# Designing a minibinder against a non-specific lipid-transfer protein

The target is a non-specific lipid-transfer protein from Phaseoleae.

Target sequence: MATMGTRVSLLCIVWVVLGATSTPRAEAVVTCGQVVSNLTPCISYVMYGGTNVPDQCCNGIKNLYGLAQTTPDRQAVCNCIKNAVSGSGINYNPRNLNLAASLPKQCHVNIPYQISPSTDCNSVQ

Starting binder, the first reference: SLLAFLRSLPRSERTEVIEALTPELTQILRDAAANRPQESGEQREKRRQFERMMRELEQARRELQQ

The predicted pose of the binder on its target:
Amino acid sequence: MATMGTRVSLLCIVWVVLGATSTPRAEAVVTCGQVVSNLTPCISYVMYGGTNVPDQCCNGIKNLYGLAQTTPDRQAVCNCIKNAVSGSGINYNPRNLNLAASLPKQCHVNIPYQISPSTDCNSVQ
Amino acid sequence: SLLAFLRSLPRSERTEVIEALTPELTQILRDAAANRPQESGEQREKRRQFERMMRELEQARRELQQ
Repeated sequence: MATMGTRVSLLCIVWVVLGATSTPRAEAVVTCGQVVSNLTPCISYVMYGGTNVPDQCCNGIKNLYGLAQTTPDRQAVCNCIKNAVSGSGINYNPRNLNLAASLPKQCHVNIPYQISPSTDCNSVQ
Repeated sequence: SLLAFLRSLPRSERTEVIEALTPELTQILRDAAANRPQESGEQREKRRQFERMMRELEQARRELQQ
């Protein structure tokens, strides 16, 4: 029945089929729309500062943390935030950028990267 | 700019972001208008930045209707 050549061909075919028909590896399901929707309550704090972070801001950050369950999700969130910060001009004012970067700690969320225009989102685990 | 960021998104995500930002920016600008008599120079700069963002948001909404 199967020869050495046939066994190798079957293994290559199985690899191709499993790779080709598997659920797409590691595509993000979190959208930038979801990111911004959860973070909009943070905008006034980032821009004006104040004594306390709004509860809705922290709740949005915690919700987004829970939604981003895979490495691709966390990378998509990172890229969206980086692009949104750049587009809004928050990164041109160091005080605003520092307020934004402080939010994970203030909301007791442990995110594995810094909120910065220079963050390498591809390195986010 | 905010408009450039919005244009970089797929249409469905662009709609979602516009709908999320609109009420927040509207409230920020309403609060800024109420503070206008006591507004500092820094607060005026931030209000003008939010005003620009709102105009860009409205432009992005118009583009989606095309």

All structures and binding outcomes here are computed predictions, untested by experiment.

1. The binder bearing Leu9Tyr and Glu13Ile is predicted to fall far short of the reference. Its loop residue Leu9 originally rests on target Cys32, while Glu13 in helix 2 lies against target Thr31 and hydrogen-bonds to the Cys32 backbone. The variant cannot be placed reliably. Isoleucine's side chain cannot make that bond, and tyrosine may crowd the loop.

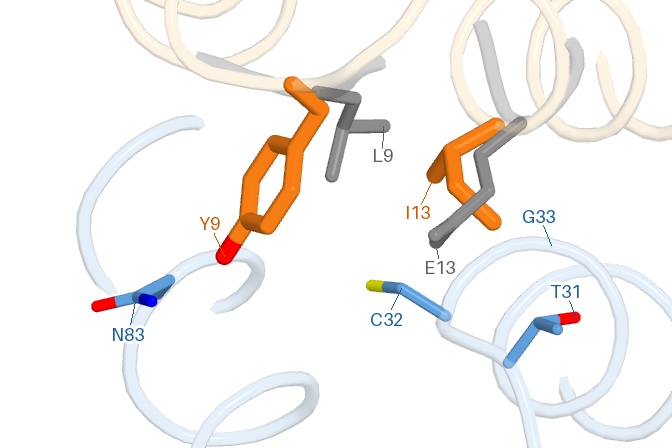
Glu13Ile and Leu9Tyr overlaid on the earlier pose, with old side chains gray, new ones orange, and target Thr31, Cys32, Gly33 and Asn83 blue. Each close-up shows one of several predicted models, with close polar atoms joined by dashes; the text goes by what most predictions agree on, which may be fewer bonds.

2. Within the binder, Ser1Gln and Glu13Pro sharply decrease predicted affinity, leaving no trustworthy model of the complex. Ser1 only grazes target Gly87, so I suspect the proline, which gives up the bond to target Cys32 and may disturb helix 2.

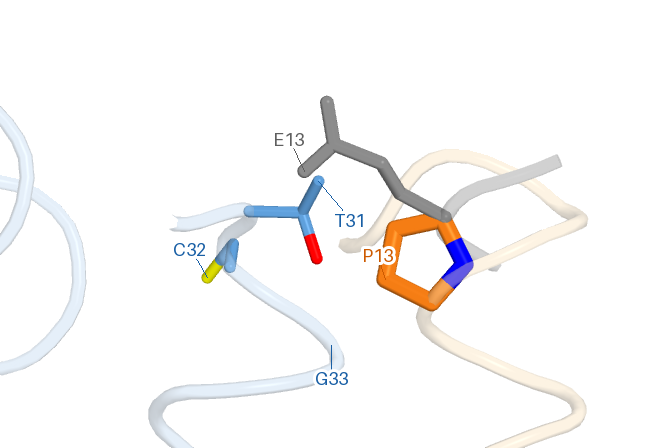
Glu13Pro beside target Thr31, Cys32 and Gly33.

3. Carrying Ile28Thr and Gln49Ser, the design is expected to bind more weakly than the reference. Ile28 in helix 2 covers target Ile43 and Ser44, whereas threonine just brushes target Tyr48. In helix 3, Ser49 loses glutamine's hydrogen bond to the target Ser88 backbone and only skims Met47. A new backbone bond between binder Ser1 and target Gly87 apparently cannot compensate.

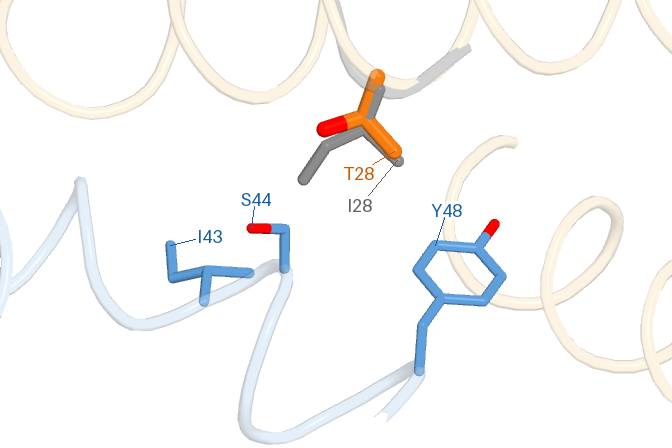
Ile28Thr with target Ile43, Ser44 and Tyr48.

4. The binder bearing Leu2Arg and Glu16Ala underperforms the reference in the prediction. In helix 1, position 2 trades a backbone hydrogen bond with target Gly87 for contact with Ser88. In helix 2, alanine gives up glutamate's contact with target Gly33 and scarcely reaches Ser37. Either loss could matter.

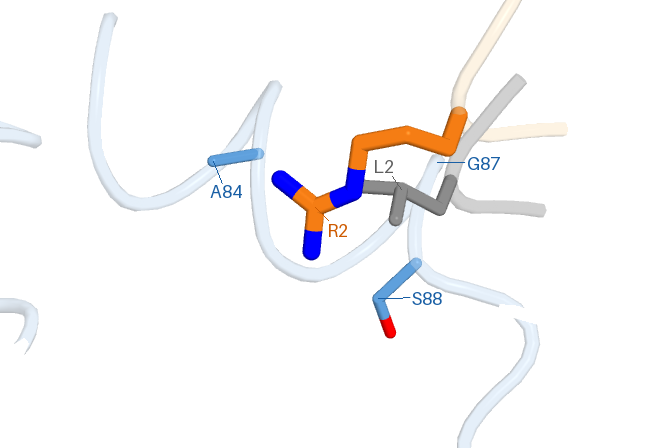
Leu2Arg near target Ala84, Gly87 and Ser88.

5. Within the binder, Lys46Tyr and Gln49Asp increase predicted affinity. Lys46 in helix 3 lies against target Met47 and Tyr48 and bonds to the Met47 backbone. Tyrosine loses that bond but keeps both neighbours, adding target Ile90 and hydrogen bonds to Asn93 and Asn96; a ring with a polar tip plausibly suits this mixed surface. Asp49 also meets target Ile90, and binder Arg52 takes over the bond to the target Ser88 backbone. Both replacements enter the reference.

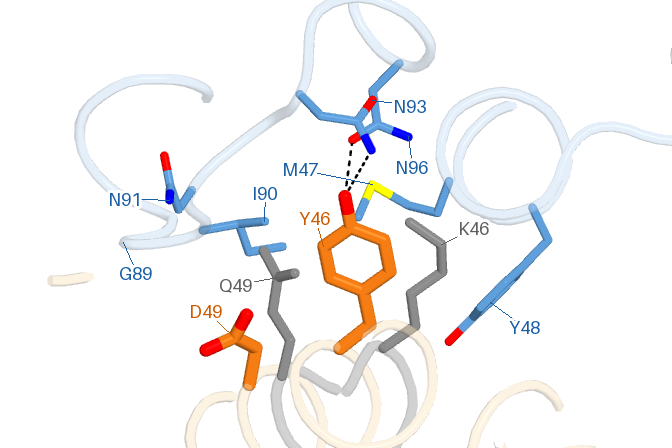
Lys46Tyr and Gln49Asp among target Met47, Tyr48, Ile90, Asn93 and Asn96.

6. Carrying Phe5Tyr, Glu24Asp and Glu42Asp, the design is predicted to bind far more weakly than the reference. In helix 1, Tyr5 keeps target Val36, Asn83 and Ala84 but loses Cys32. Asp24 in helix 2 bonds to target Thr40 but leaves Ile43, and Asp42 in helix 3 loses its bond to target Asn93. Binder Leu9, Leu21 and Arg52 also shed contacts, which new hydrogen bonds from binder Glu16 and Ala20 seem unable to offset.

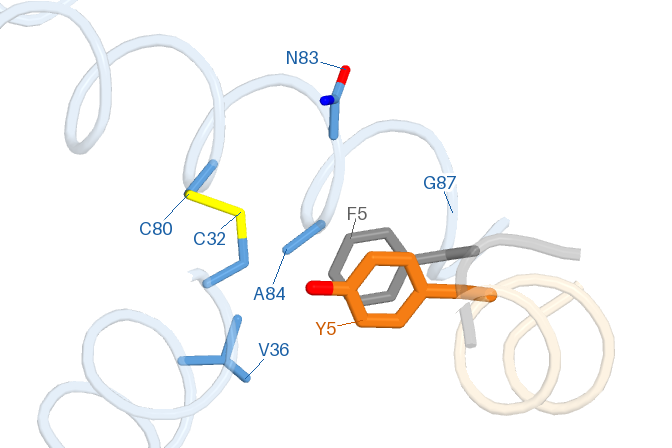
Phe5Tyr with target Cys32, Val36, Asn83 and Ala84.

7. The binder bearing Glu13Ser, Ala20Ile and Phe50Leu is computed to do much worse than the reference, and its placement is uncertain. Phe50 in helix 3 spans target Ile43, Met47, Tyr48 and Ile90, a hydrophobic patch that leucine may fit less well. Serine may also fall short of the target backbone at Cys32 and Gly33, and isoleucine may crowd target Ser37.

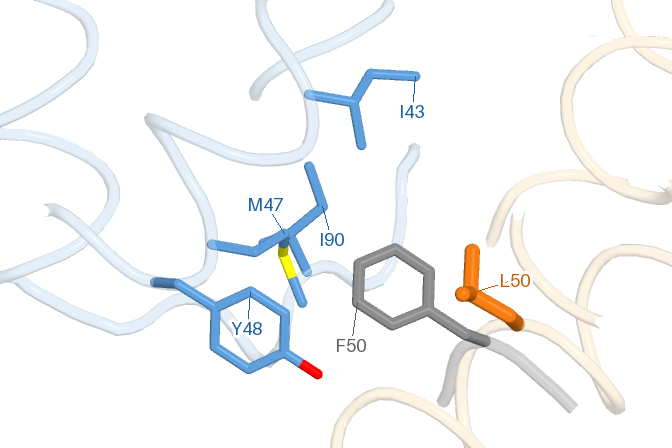
Phe50Leu facing target Ile43, Met47, Tyr48 and Ile90.

8. Within the binder, Phe5Tyr, Glu24Gln and Ile28Lys greatly lower modelled affinity. With no dependable complex to inspect, I can only infer from the old contacts: lysine would bring a charge against hydrophobic target Ile43, which binder Glu24 also touches, and tyrosine's hydroxyl may sit poorly near target Cys32 and Val36.

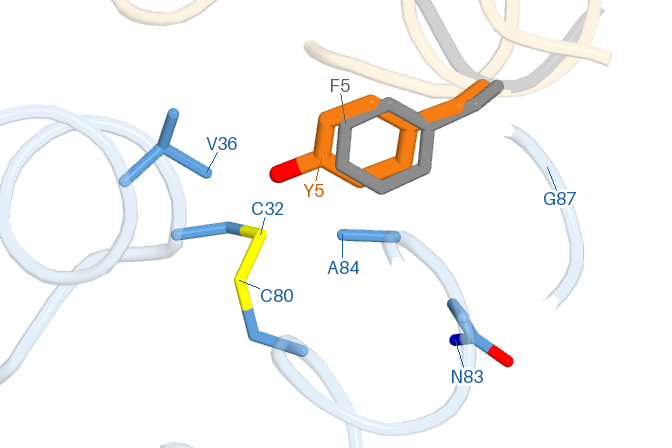
Phe5Tyr overlaid on the earlier pose, with target Cys32, Val36, Asn83 and Ala84.

9. Carrying Leu9Trp, Ala20Thr and Glu24Gln, the design is expected to be a much weaker binder than the reference. No convincing binding mode emerges. Tryptophan and threonine add bulk beside target Cys32 and Ser37, respectively, where room may be limited. Glutamine preserves Glu24's length, and the old contacts with target Thr40 and Ile43 do not reveal whether losing the charge matters.

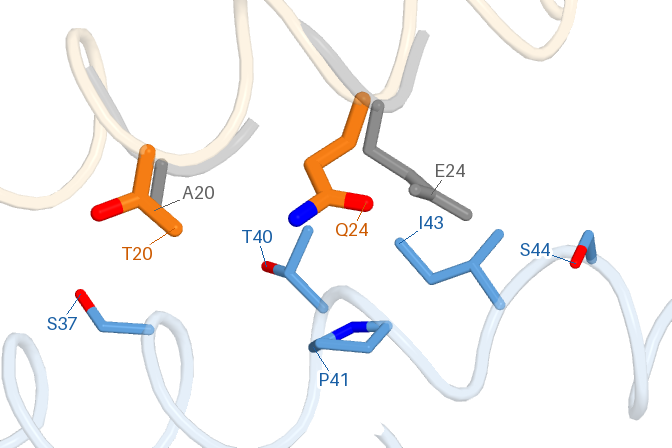
Glu24Gln and Ala20Thr overlaid on the earlier pose, with target Ser37, Thr40 and Ile43.

10. The binder bearing Phe5Asn, Val17Leu and Tyr46Gln falls far behind the reference in the prediction, with no reliable position on the target. Two aromatic rings go at once, one by target Cys32 and Val36, the other by Met47 and Ile90, and smaller amides probably cannot replace their packing. Leucine also enlarges a helix 2 side chain facing target Val36.

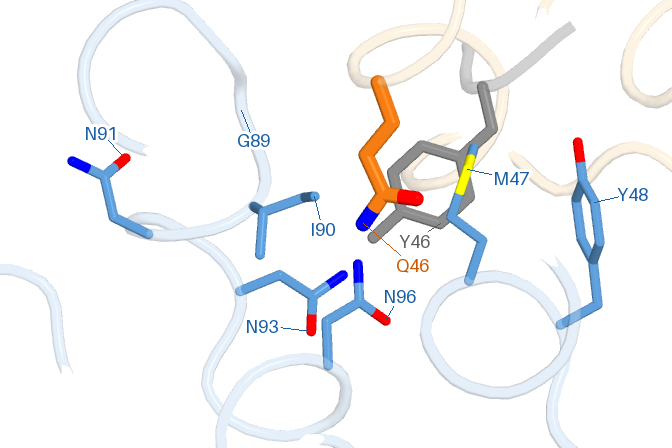
Tyr46Gln among target Met47, Tyr48, Ile90, Asn93 and Asn96.

11. Within the binder, Val17Asp, Glu42Pro and Phe50Gln severely reduce predicted affinity and leave the bound arrangement unresolved. Each is a plausible culprit. Aspartate puts a charge against target Val36, proline removes the bond to target Asn93 and may strain helix 3, and glutamine offers a polar group to the hydrophobic patch around target Met47.

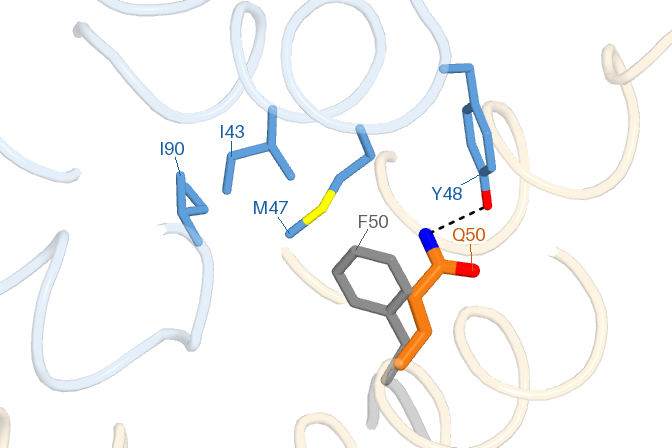
Phe50Gln facing target Ile43, Met47, Tyr48 and Ile90.

12. Carrying Ser12Glu, Glu16Gln and Val17Ala, all in helix 2, the design is predicted to bind more strongly than the reference. Gln16 retains target Gly33 and adds Ser37, while Ala17 still reaches target Val36. Position 12 makes no lasting contact before or after, and binder Leu21 loses target Thr40. The helix may sit more comfortably, though these modest shifts do not fully explain the gain. All three replacements enter the reference.

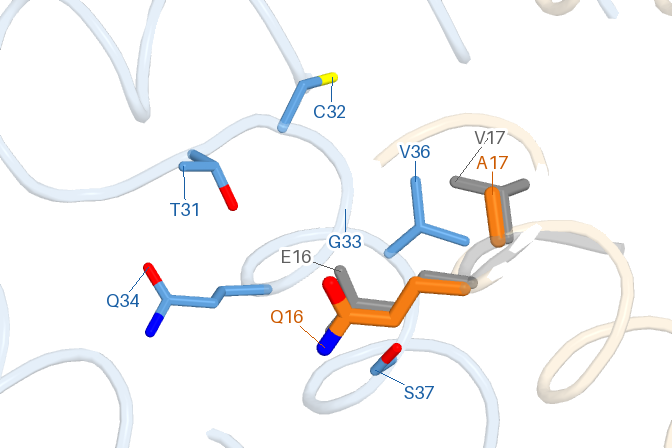
Glu16Gln and Val17Ala beside target Gly33, Val36 and Ser37.

13. The binder bearing Glu24Ser and Tyr46Asn is predicted to perform far below the reference. Serine leaves target Ile43 and hardly reaches Thr40. Asparagine settles against target Tyr48, giving up tyrosine's contacts with Met47 and Ile90 and its bonds to Asn93 and Asn96. Both side chains look too short to keep the old contacts, and binder Glu13 and Met53 lose some packing too.

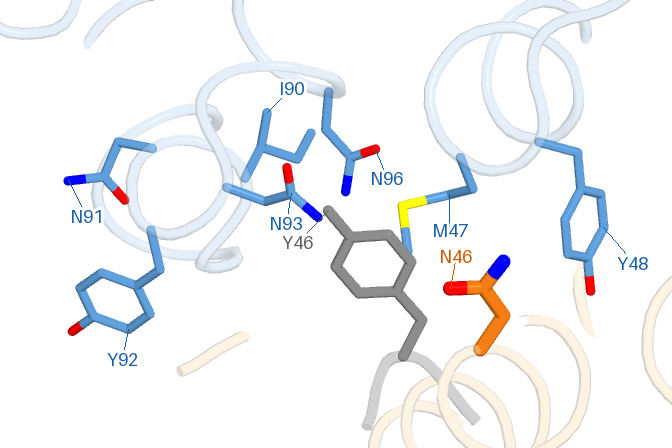
Tyr46Asn with target Met47, Tyr48, Ile90, Asn93 and Asn96.

14. Within the binder, Leu21Lys and Phe50Tyr cause a large drop in computed affinity, and no credible complex results. Lysine in helix 2 would place a charge where leucine meets target Val36. Tyrosine keeps the ring at position 50, but its hydroxyl may be hard to accommodate among target Ile43, Met47, Tyr48 and Ile90.

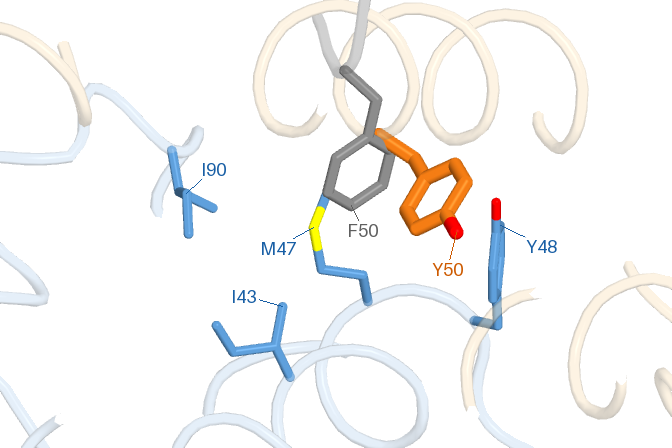
Phe50Tyr facing target Ile43, Met47, Tyr48 and Ile90.

15. Carrying Leu2Ser, Arg52Thr and Met53Trp, the design is expected to bind much more weakly than the reference, in no well-defined orientation. All three positions engage the target stretch from Gly87 to Ile90. In helix 3, threonine probably cannot reach the target Ser88 backbone as arginine does, and tryptophan may be too bulky where methionine meets Ser88 and Ile90. Serine could in principle keep Leu2's backbone bond to target Gly87.

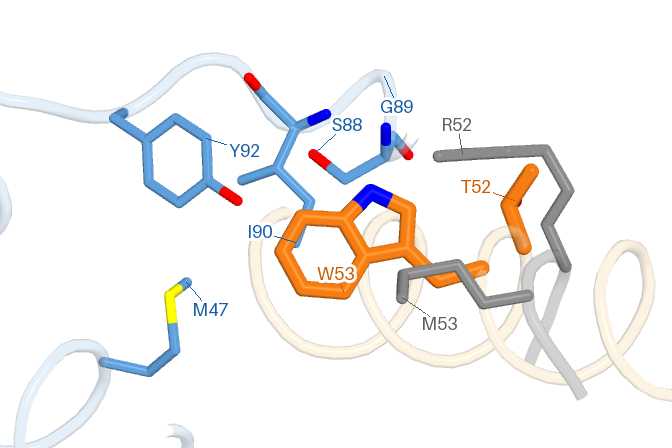
Met53Trp and Arg52Thr overlaid on the earlier pose, with target Met47, Ser88 and Ile90.

16. The binder bearing Leu21Glu and Glu24Asp is modelled as far poorer than the reference. Neither new residue holds a steady contact, where the old pair covers target Val36, Thr40 and Ile43. The binder shifts, perhaps to keep Glu21's charge off the valine. Its Ala32 and Arg47 now meet target Tyr48 and its Gln16 bonds to target Thr31, but its Leu2 loses the bond to target Gly87.

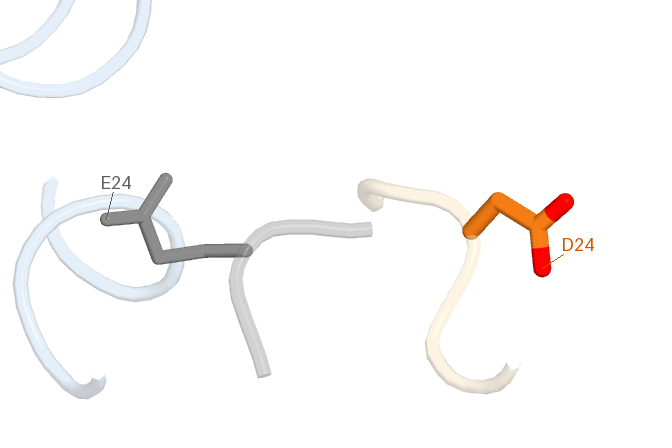
Glu24Asp with the old binder overlaid on the new pose, and no target residue near enough to draw.

17. Within the binder, Glu24Asp and Arg52Glu strongly decrease predicted affinity. Asp24 bonds to target Thr40 but loses Ile43, as in step 6. Glutamate cannot donate arginine's hydrogen bond to the target Ser88 backbone and finds no lasting partner. Binder Glu42 also loses its bond to target Asn93, and binder Tyr46 leaves target Ile90, suggesting that helix 3 is less well seated.

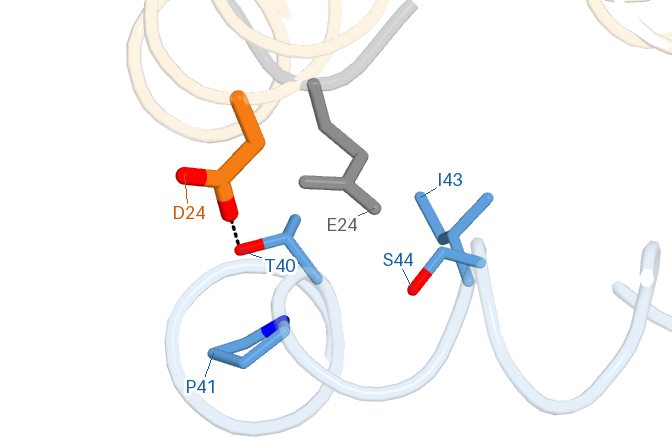
Glu24Asp beside target Thr40, Pro41, Ile43 and Ser44.

The best design is the reference from step 12, which carries Ser12Glu, Glu16Gln, Val17Ala, Lys46Tyr and Gln49Asp. It is predicted to bind far better than the start, with a confidently modelled interface.

Final sequence: SLLAFLRSLPREERTQAIEALTPELTQILRDAAANRPQESGEQREYRRDFERMMRELEQARRELQQ

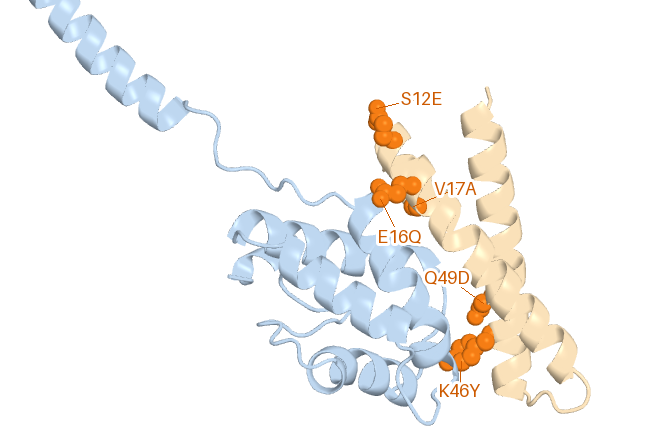
The final complex, with the target pale blue, the binder pale orange and side chains that differ from the start as orange spheres.

No replacement is tested alone, so the preferences at individual positions are inferences. The predictions favor phenylalanine at binder position 5, against target Cys32, Val36, Asn83 and Ala84, and at 50, against target Ile43, Met47, Tyr48 and Ile90. At binder position 46 they favor tyrosine, which combines packing with hydrogen bonds to target Asn93 and Asn96, accompanied by Asp49.

Along the binder's helix 2 they favor glutamine at 16, small side chains at 17 and 20, aliphatic ones at 21 and 28, and glutamate at 24. Binder Leu9 and Met53 add nonpolar contact, and the binder's N-terminal backbone bonds to target Gly87. Long polar side chains complete the interface: binder Glu13 and Arg52 reach the target backbone at Cys32 and Ser88, and binder Glu42 bonds to target Asn93 and forms a salt bridge with target Arg95.

The predictions disfavor designs with charges at binder positions 17, 21 or 28, hydroxyls on the rings at 5 or 50, extra bulk at 9, 20 or 53, prolines in the helices, or shorter side chains at 13, 24, 42, 46 or 52.